Student: The target is an epimerase from Bacillota: MDNYLEEFGKIFIKEVRDRTIDVFDRKTQGLMKSKESQLLFERVNKLNDEQKSLISDIIPQIVDLSIHNMLCLFEEHDEFQIIVGGENIADISDGLSGELYTSDGWIEKFSEQRY

The starting antibody Fv is: VH: EVQLVESGGGLVQPGGSLRLSCAASGFTYDDYGSHWVRQAPGKGLEWVASIFTDSDVTSYADSVKGRFTISADTSKNTAYLQMNSLRAEDTAVYYCAREDGDYDDFFDDTYEMQYWGQGTLVTVSS VL: DIQMTQSPSSLSASVGDRVTITCRASQSIYRSLAWYQQKPGKAPKLLIYSASKLSSGVPSRFSGSRSGTDFTLTISSLQPEDFATYYCQQNGYIYSTFGQGTKVEIK

Backbone model:
């Protein structure tokens, strides 16, 4: 039972949170091929180290707010459901959005990225 | 219908120069990656250089940095590899490869070398 | 730089065998991996992109999978035309890295 919640949390953090942070880190380092990503890199590359560090700190905060709001959507609208092993994970959690950032939360347990 | 044709290979002495060309035909889109990949006799594939025409960003393998220059002329649908200060270890078949890029890669973090030419042999020998 | 370590370097198998080739990235590249087949005297041919997606015209006996930084190319039932060398490639950056190659020989 708790395995389905943990199973989703682990995959969700690695494949959504950590991946998104990694993609934006690559964009700000000039490692992506598109014109848009290279123009972003050119602007970032002109910044000093403190300003680059600020951008690095902001990226996970935006990602975490976005995935928090997504989980709130599934808490508040039962017509949309995430089913794992035949179970709606919003039903087996005490608060799906709260799973992210508590001391036993998914980010602390599963993320390989900064938080 | 899609075709890549390499040219410009040949025998050259160490320290010499060659310019390889990769003429493309049958492609639909202006935004693409163009790549050079080489294979020494009996060895594996080694990426050499890439250019992405959307951004004009280029990249090079460490083994060729400062000696090789990749460029593209999109009006002629042709990519080039200028090879200077050639060494014996540069001896290889040089393939050009290309994606037909219609992707917005802000969200797409990959590219595929879907199309390859036949290869052109570069021999660096005294 | 990202290194791609491919294993085995060669293998021998019979027609009909299930063949598995692995490729390990030195750091996470998520799904930014392609597999290529190369027959002697020919240019490489794209088989798999985005770790698991089959390129157009590639037989369904080929499949790709990912577990973390470990990538697997599987041929479910080896055919005589599958005698070739196989390469993995990371392609998530403006630079690229190939594995060393795996030569598949048919007994």
């Amino acid at each position: 039972m708790d395995n389905y919640l943990e199973e989703f949390g682990k995959i969700f953090i690695k494949e959504v949170r950590d991946r998104t942070i990694d993609v934006f880190d690559r964009k700000t380092q000039g490692l992506m091929k598109s014109k848009e990503s290279q123009l972003l890199f050119e602007r970032v590359n002109k910044l000093n180290d403190e300003q680059k560090s600020l951008i690095s700190d902001i990226i996970p905060q935006i990602v975490d707010l976005s995935i928090h709001n997504m989980l709130c959507l599934f808490e508040e609208h039962d017509e949309f459901q995430i089913i794992v092993g035949g179970e709606n994970i919003a039903d087996i959690s005490d608060g799906l959005s709260g799973e992210l950032y508590t001391s036993d939360g998914w980010i602390e347990k599963f993320s390989e990225q900064r938080y | 219908e899609v075709q890549l044709v390499e040219s410009g290979g040949g025998l050259v002495q160490p320290g010499g120069s060659l310019r390889l060309s990769c003429a493309a035909s049958g492609f639909t889109y202006d935004d693409y990656g163009s790549h050079w990949v080489r294979q020494a006799p009996g060895k594996g594939l080694e990426w050499v250089a890439s250019i992405f025409t959307d951004s004009d960003v280029t990249s090079y393998a460490d083994s060729v940095k400062g000696r090789f220059t990749i460029s593209a002329d999109t009006s002629k649908n042709t990519a080039y590899l200028q090879m200077n200060s050639l060494r014996a270890e540069d001896t290889a078949v040089y393939y050009c490869a290309r994606e037909d890029g219609d992707y917005d890669d802000f969200f797409d973090d990959t590219y595929e070398m879907q199309y390859w030419g036949q290869g052109t042999l570069v021999t660096v020998s005294s | 730089d990202i290194q791609m370590t491919q294993s085995p370097s060669s293998l021998s198998a019979s027609v009909g065998d299930r063949v598995t080739i692995t490729c390990r990235a030195s750091q996470s590249i998520y799904r930014s991996l392609a597999w290529y087949q190369q027959k002697p005297g020919k240019a490489p041919k794209l088989l798999i992109y985005s770790a698991s997606k089959l390129s157009s015209g590639v037989p369904s006996r080929f499949s790709g999978s990912r577990s973390g930084t470990d990538f697997t190319l599987t041929i479910s039932s080896l055919q005589p035309e599958d005698f070739a060398t196989y390469y993995c490639q990371q392609n998530g950056y403006i630079y690229s890295t190939f594995g060393q190659g795996t030569k598949v020989e048919i007994k």

Tutor: All the structures and outcomes here are model predictions, and none has been tested in an experiment.

Student: Numbering each chain sequentially, does heavy Ser55 to Asp with light Tyr95 to Ile weaken or strengthen the association?

Tutor: It is predicted to weaken it greatly. Heavy Ser55 hydrogen-bonds to the backbone of target Lys33 and rests against target Lys35 and Gln38, while light Tyr95 grazes target Leu31. The candidate has no reliable modelled placement, so contacts cannot tell us which replacement is responsible.

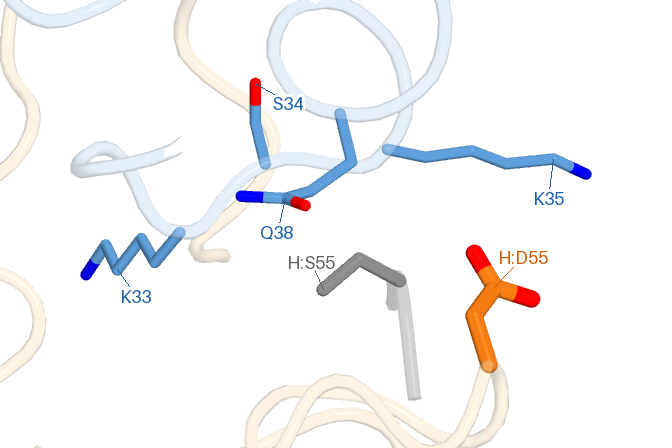
Heavy Ser55 to Asp, overlaid on the earlier pose near target Lys33, Lys35 and Gln38, with the old side chain gray, the new one orange and target residues blue. The close-ups each come from a single predicted structure, whose polar contacts are dashed; the text counts only contacts that most of the models share.

Student: Explain what heavy Phe52 to Trp with light Gly92 to Ala does to binding.

Tutor: It enhances predicted binding, and this candidate becomes the template. Heavy Trp52 lies against target Lys33, as Phe did, and light Ala92 keeps the backbone hydrogen bond to target Arg26. A larger ring may cover the lysine better, but neither replacement is isolated. The gain comes even though light Arg31 loses its salt bridge to target Glu15.

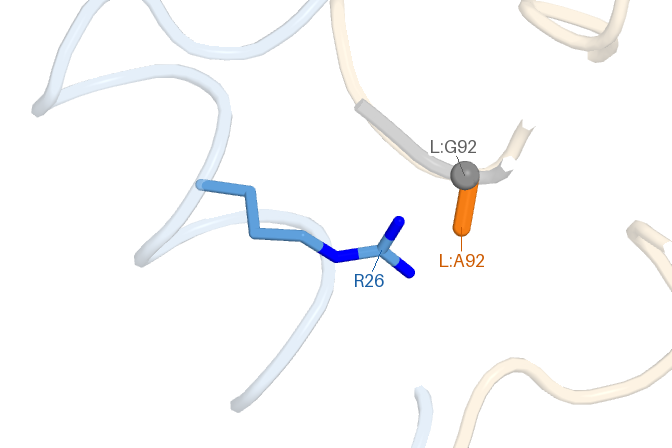
Light Gly92 to Ala, with target Arg26.

Student: How does light Arg31 to Ser alter the interaction?

Tutor: The modelled interaction is enhanced, so Ser31 joins the template. The arginine, in CDR-L1, has no lasting contact by this point, and the serine only brushes target Arg19. Removing an unpaired positive charge near that arginine plausibly helps. Nearby, light Tyr30 gains a hydrogen bond to target Asp22, and the backbone bond to target Arg26 passes from light Ala92 to light Ser28.

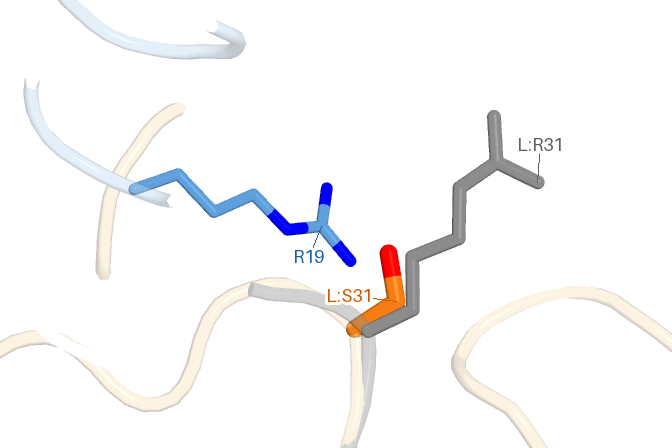
Light Arg31 to Ser, with target Arg19.

Student: Could you check whether heavy Tyr111 to Trp with light Tyr95 to Pro gives the target a stronger partner?

Tutor: No, a much weaker one is predicted. Heavy Tyr111 leans on target Lys33, whereas Trp only skims target Leu31, and light Pro95 loses the tyrosine's faint contact with that leucine. The binder repositions, and heavy Ser55 lets go of target Lys33 and Gln38. Proline may distort CDR-L3, though this pair alone cannot show that.

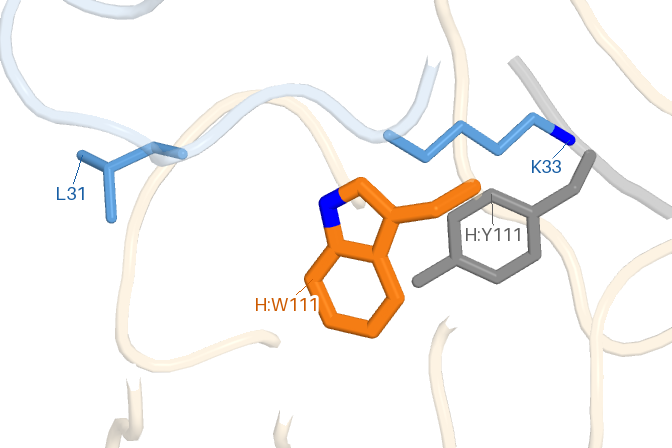
Heavy Tyr111 to Trp, with target Leu31 and Lys33.

Student: What's the verdict on heavy Ser55 to Arg with heavy Thr110 to Ser?

Tutor: Neutral: computed binding is about the same, and the template stays. Heavy Arg55 keeps the bond to target Lys33's backbone and the contact with target Lys35, but loses target Gln38 and brings positive charge close to Lys33. Heavy position 110 only grazes that lysine, as either Thr or Ser.

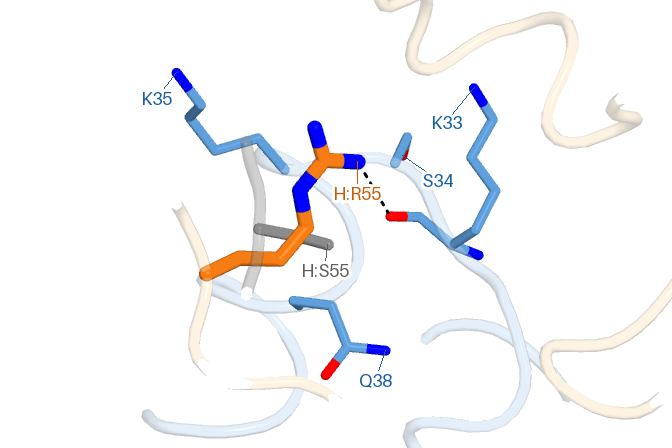
Heavy Ser55 to Arg, with target Lys33, Lys35 and Gln38.

Student: Light Tyr30 to Trp: good idea or bad idea?

Tutor: Neither, really. Predicted binding holds steady. The tyrosine lies along a target helix at Arg19, Asp22 and Val23. Tryptophan gives up Val23 and reaches Lys14, Glu15 and Asp18, while still hydrogen-bonding to Asp22. Either aromatic donor seems to serve, and the wider footprint earns it no place in the template.

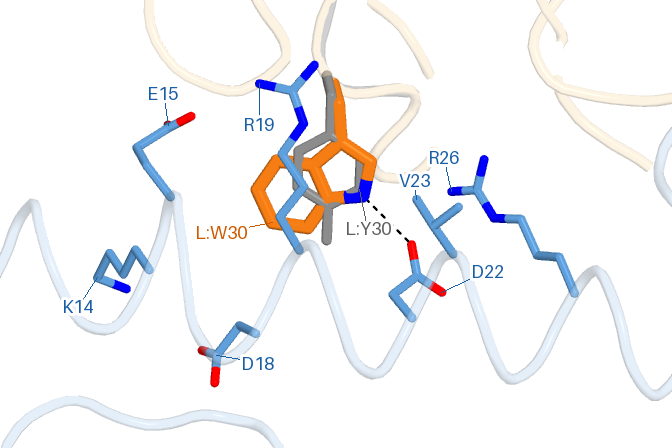
Light Tyr30 to Trp, with target Lys14, Glu15, Asp18, Arg19, Asp22 and Val23.

Student: Does light Tyr30 to Leu with light Tyr93 to Arg weaken or strengthen the association?

Tutor: It weakens it sharply in the model. Light Leu30 still meets target Arg19 and Asp22 but cannot donate the hydrogen bond. Light Arg93 replaces a hydrogen bond to target Arg26 with a likely charge repulsion. The binder also moves, breaking the salt bridge from heavy Glu99 to target Lys33. Either replacement could contribute.

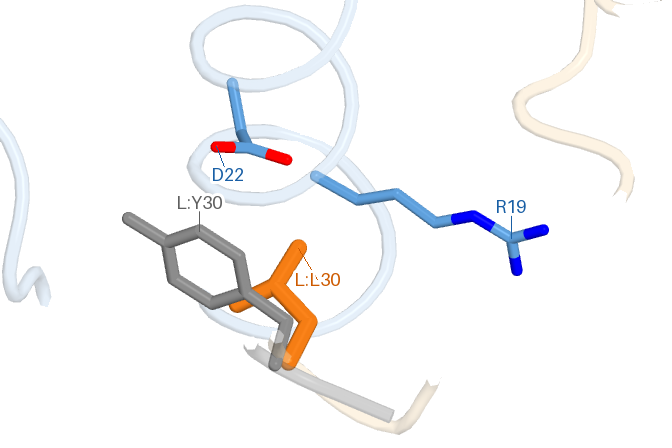
Light Tyr30 to Leu near target Arg19 and Asp22, with the old binder overlaid on the new pose.

Student: Explain what heavy Trp52 to Gln does.

Tutor: It impairs predicted binding. The CDR-H2 tryptophan rests against target Lys33, which glutamine hardly reaches, and neighbouring heavy Ser55 loses its hold on target Lys33 and Gln38. This suggests that the lysine's long hydrocarbon stem wants a broad ring beside it.

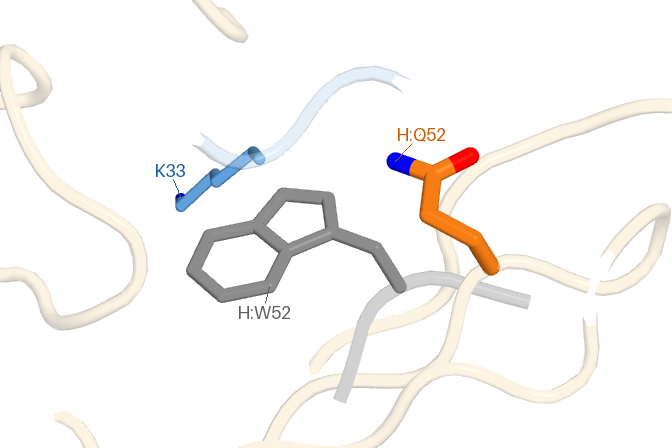
Heavy Trp52 to Gln, with target Lys33.

Student: How does heavy Asp109 to Gln alter the interaction?

Tutor: The computed interaction is diminished. In the template, this CDR-H3 aspartate forms a salt bridge with target Lys27, hydrogen-bonds to target Ser34 and touches target Met32 and Lys33. Glutamine holds none of these, and heavy Phe106 and Tyr111 lose contacts too. The negative charge probably anchors the loop.

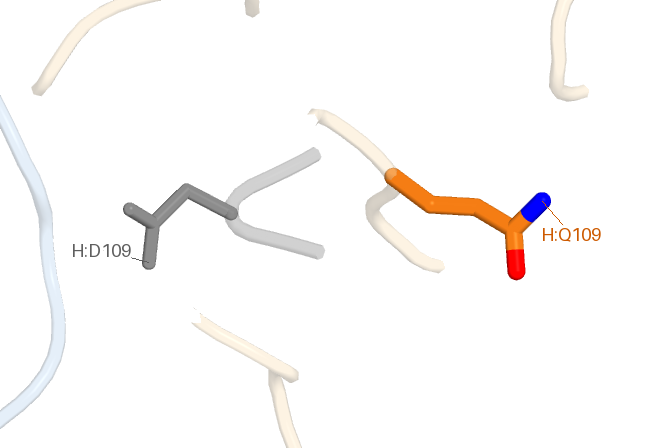
Heavy Asp109 to Gln, with the old binder overlaid on the new pose and no target residue close enough to draw.

Student: Would heavy Trp52 to Phe with heavy Phe106 to Pro give the target a stronger partner?

Tutor: No, a weaker one is expected. Heavy Phe52 still meets target Lys33. Heavy Phe106, however, nestles among target Phe24, Lys27, Glu36, Ser37 and Leu40, with a backbone hydrogen bond to Lys27, and proline merely brushes Lys27 and Glu36. Heavy Asp109 also loses its salt bridge. The contacts point toward the proline, although the reversion at 52 may share the cost.

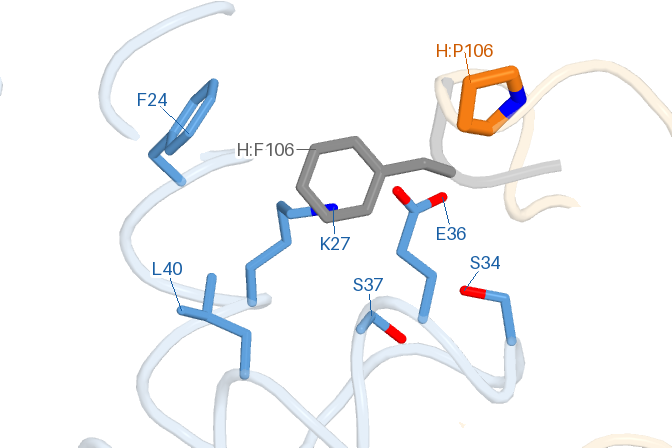
Heavy Phe106 to Pro, with target Phe24, Lys27, Glu36, Ser37 and Leu40.

Student: What's the verdict on light Ser55 to Ala?

Tutor: Neutral, with predicted binding essentially unchanged. Neither residue at this CDR-L2 position keeps contact with the target, so the template stands.

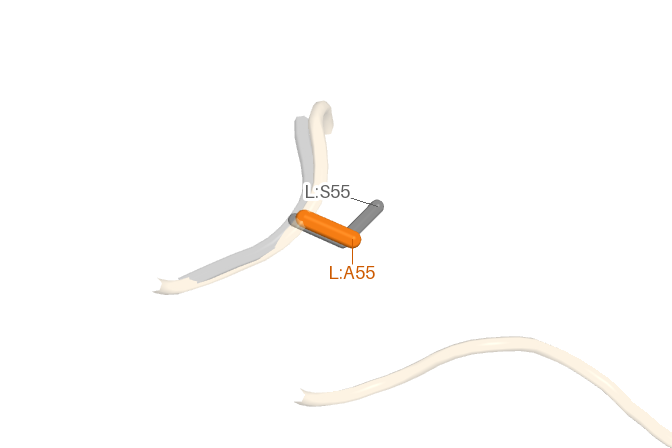
Light Ser55 to Ala, with no target residue close enough to draw.

Student: Heavy Tyr111 to Trp on its own: good idea or bad?

Tutor: Neither. Modelled binding holds steady, and we keep the tyrosine. Both rings lie against target Lys33. The earlier large loss therefore seems to come from light Pro95, alone or in combination with this tryptophan.

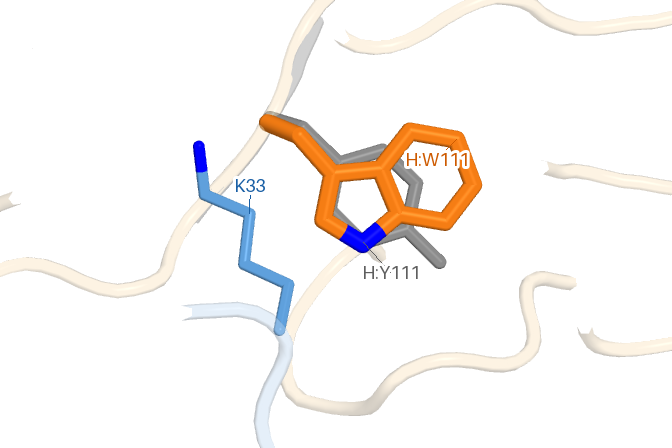
Heavy Tyr111 to Trp, with target Lys33.

Student: Does heavy Glu99 to Gln with heavy Asp109 to Tyr weaken or strengthen the association?

Tutor: It weakens the predicted association. Heavy Glu99 pairs with target Lys33 and heavy Asp109 with target Lys27, and both uncharged replacements lose touch with the target. Heavy Phe106 loosens as well. That fits a need for acids here, though Glu99's own share is unresolved.

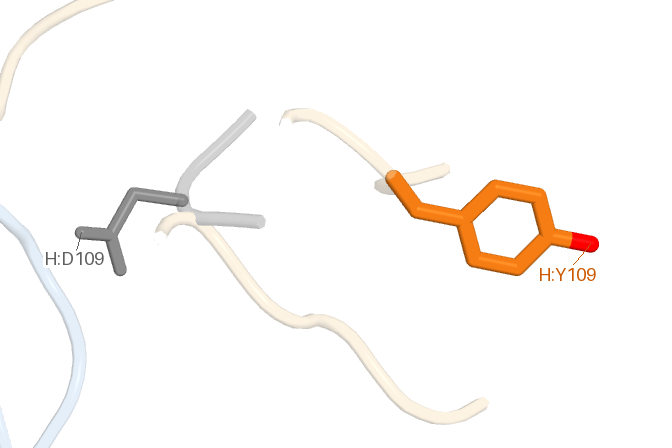
Heavy Asp109 to Tyr, with the old binder overlaid on the new pose and no target residue close enough to draw.

Student: Explain what heavy Val57 to Pro with light Tyr93 to Ser does.

Tutor: It leaves computed binding about the same, so neither is kept. Heavy Pro57 meets target Gln38 as valine does. Light Ser93 retains target Leu31 but loses target Arg26, which gains a hydrogen bond from the backbone of light Ala92. Heavy Asp54 also picks up a salt bridge to target Lys35. The ring at 93 looks dispensable, perhaps because these contacts compensate.

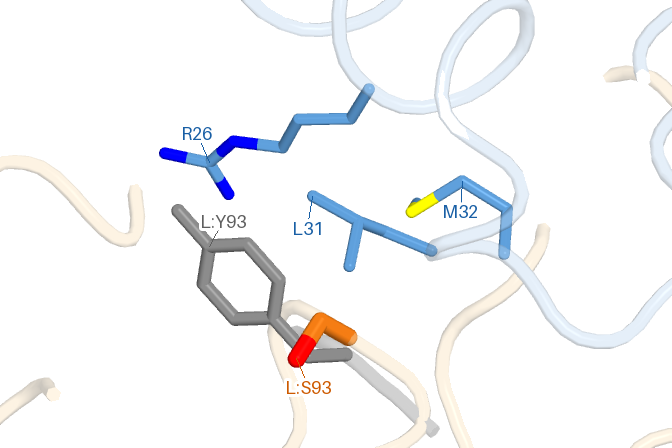
Light Tyr93 to Ser, with target Arg26, Leu31 and Met32.

Student: How does heavy Phe106 to Tyr with light Tyr30 to Glu alter the interaction?

Tutor: The predicted interaction is greatly diminished. Of the phenylalanine's contacts, heavy Tyr106 keeps only target Glu36, perhaps because its hydroxyl fits poorly near target Phe24 and Leu40. Light Glu30 gains a salt bridge to target Arg19, but loses target Asp22 and Val23 and approaches the like charge of target Glu15. Heavy Asp109 again parts from target Lys27. The two effects cannot be separated.

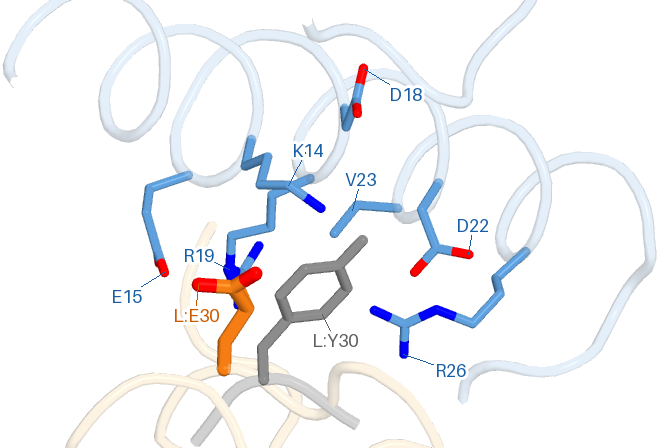
Light Tyr30 to Glu, with target Glu15, Arg19, Asp22 and Val23.

Student: Could you check whether heavy Asp109 to Glu with light Tyr93 to Thr gives the target a stronger partner?

Tutor: Yes, a stronger one is predicted, and it becomes the template. Heavy Glu109 keeps the salt bridge to target Lys27 and the bonds to target Ser34, adding hydrogen bonds to target Ser37 and the backbone of target Lys33. Light Thr93 gives up target Arg26 but stays against target Leu31, now joined by light Tyr95. The longer acid may reach its partners better, though the credit belongs to the pair.

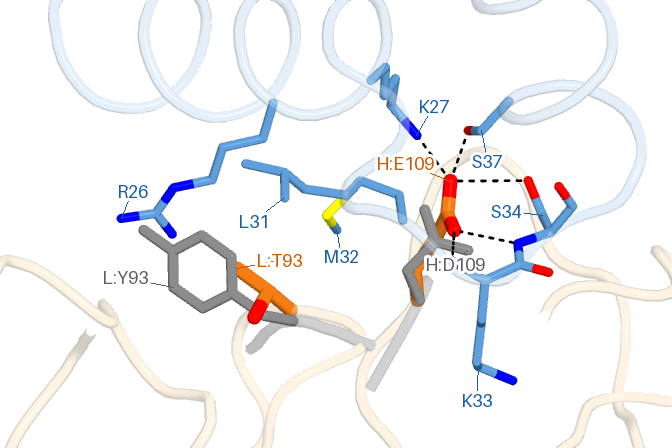
Heavy Asp109 to Glu and light Tyr93 to Thr, with target Arg26, Lys27, Leu31, Lys33, Ser34 and Ser37.

Student: Which design comes out best overall?

Tutor: That last candidate, which carries heavy Trp52 and Glu109 with light Ser31, Ala92 and Thr93. It is predicted to bind far better than the start, with a confidently modelled interface.

Its sequence is: VH: EVQLVESGGGLVQPGGSLRLSCAASGFTYDDYGSHWVRQAPGKGLEWVASIWTDSDVTSYADSVKGRFTISADTSKNTAYLQMNSLRAEDTAVYYCAREDGDYDDFFDETYEMQYWGQGTLVTVSS VL: DIQMTQSPSSLSASVGDRVTITCRASQSIYSSLAWYQQKPGKAPKLLIYSASKLSSGVPSRFSGSRSGTDFTLTISSLQPEDFATYYCQQNATIYSTFGQGTKVEIK

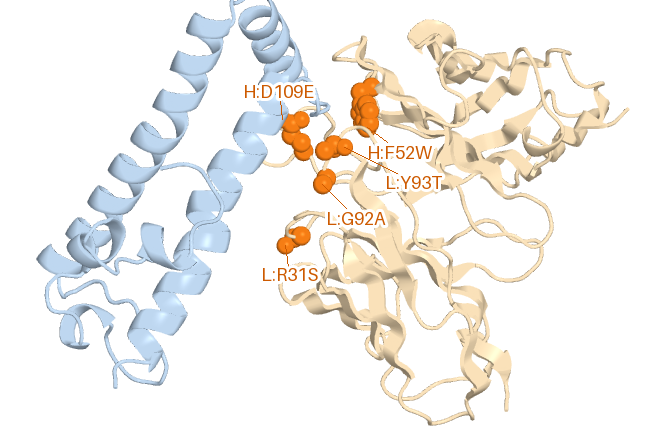
The final complex, with the target pale blue, the binder pale orange and side chains that differ from the start as orange spheres.

Student: So what does this target want from a binder?

Tutor: The predictions favor a grip on the target loop from Leu31 to Ser34 and its flanking helices. Target Lys33 is held by aromatic rings at heavy 52 and 111 and the acid at heavy 99, while light Ile94 pairs its backbone with target Leu31. Heavy 109 wants an acid for target Lys27 and Ser34, with Glu in the best design. Heavy 106 appears to suit Phe, and light 30 an aromatic donor for target Asp22. Light 31 does better as Ser than Arg, and light 93 can be small and polar.

The predictions argue against neutralizing heavy 109 or trading the ring at heavy 52 for Gln. Less certainly, since the evidence comes from pairs, they discourage Pro or Tyr at heavy 106, Asp at heavy 55, Leu or Glu at light 30, Arg at light 93, and Pro or Ile at light 95.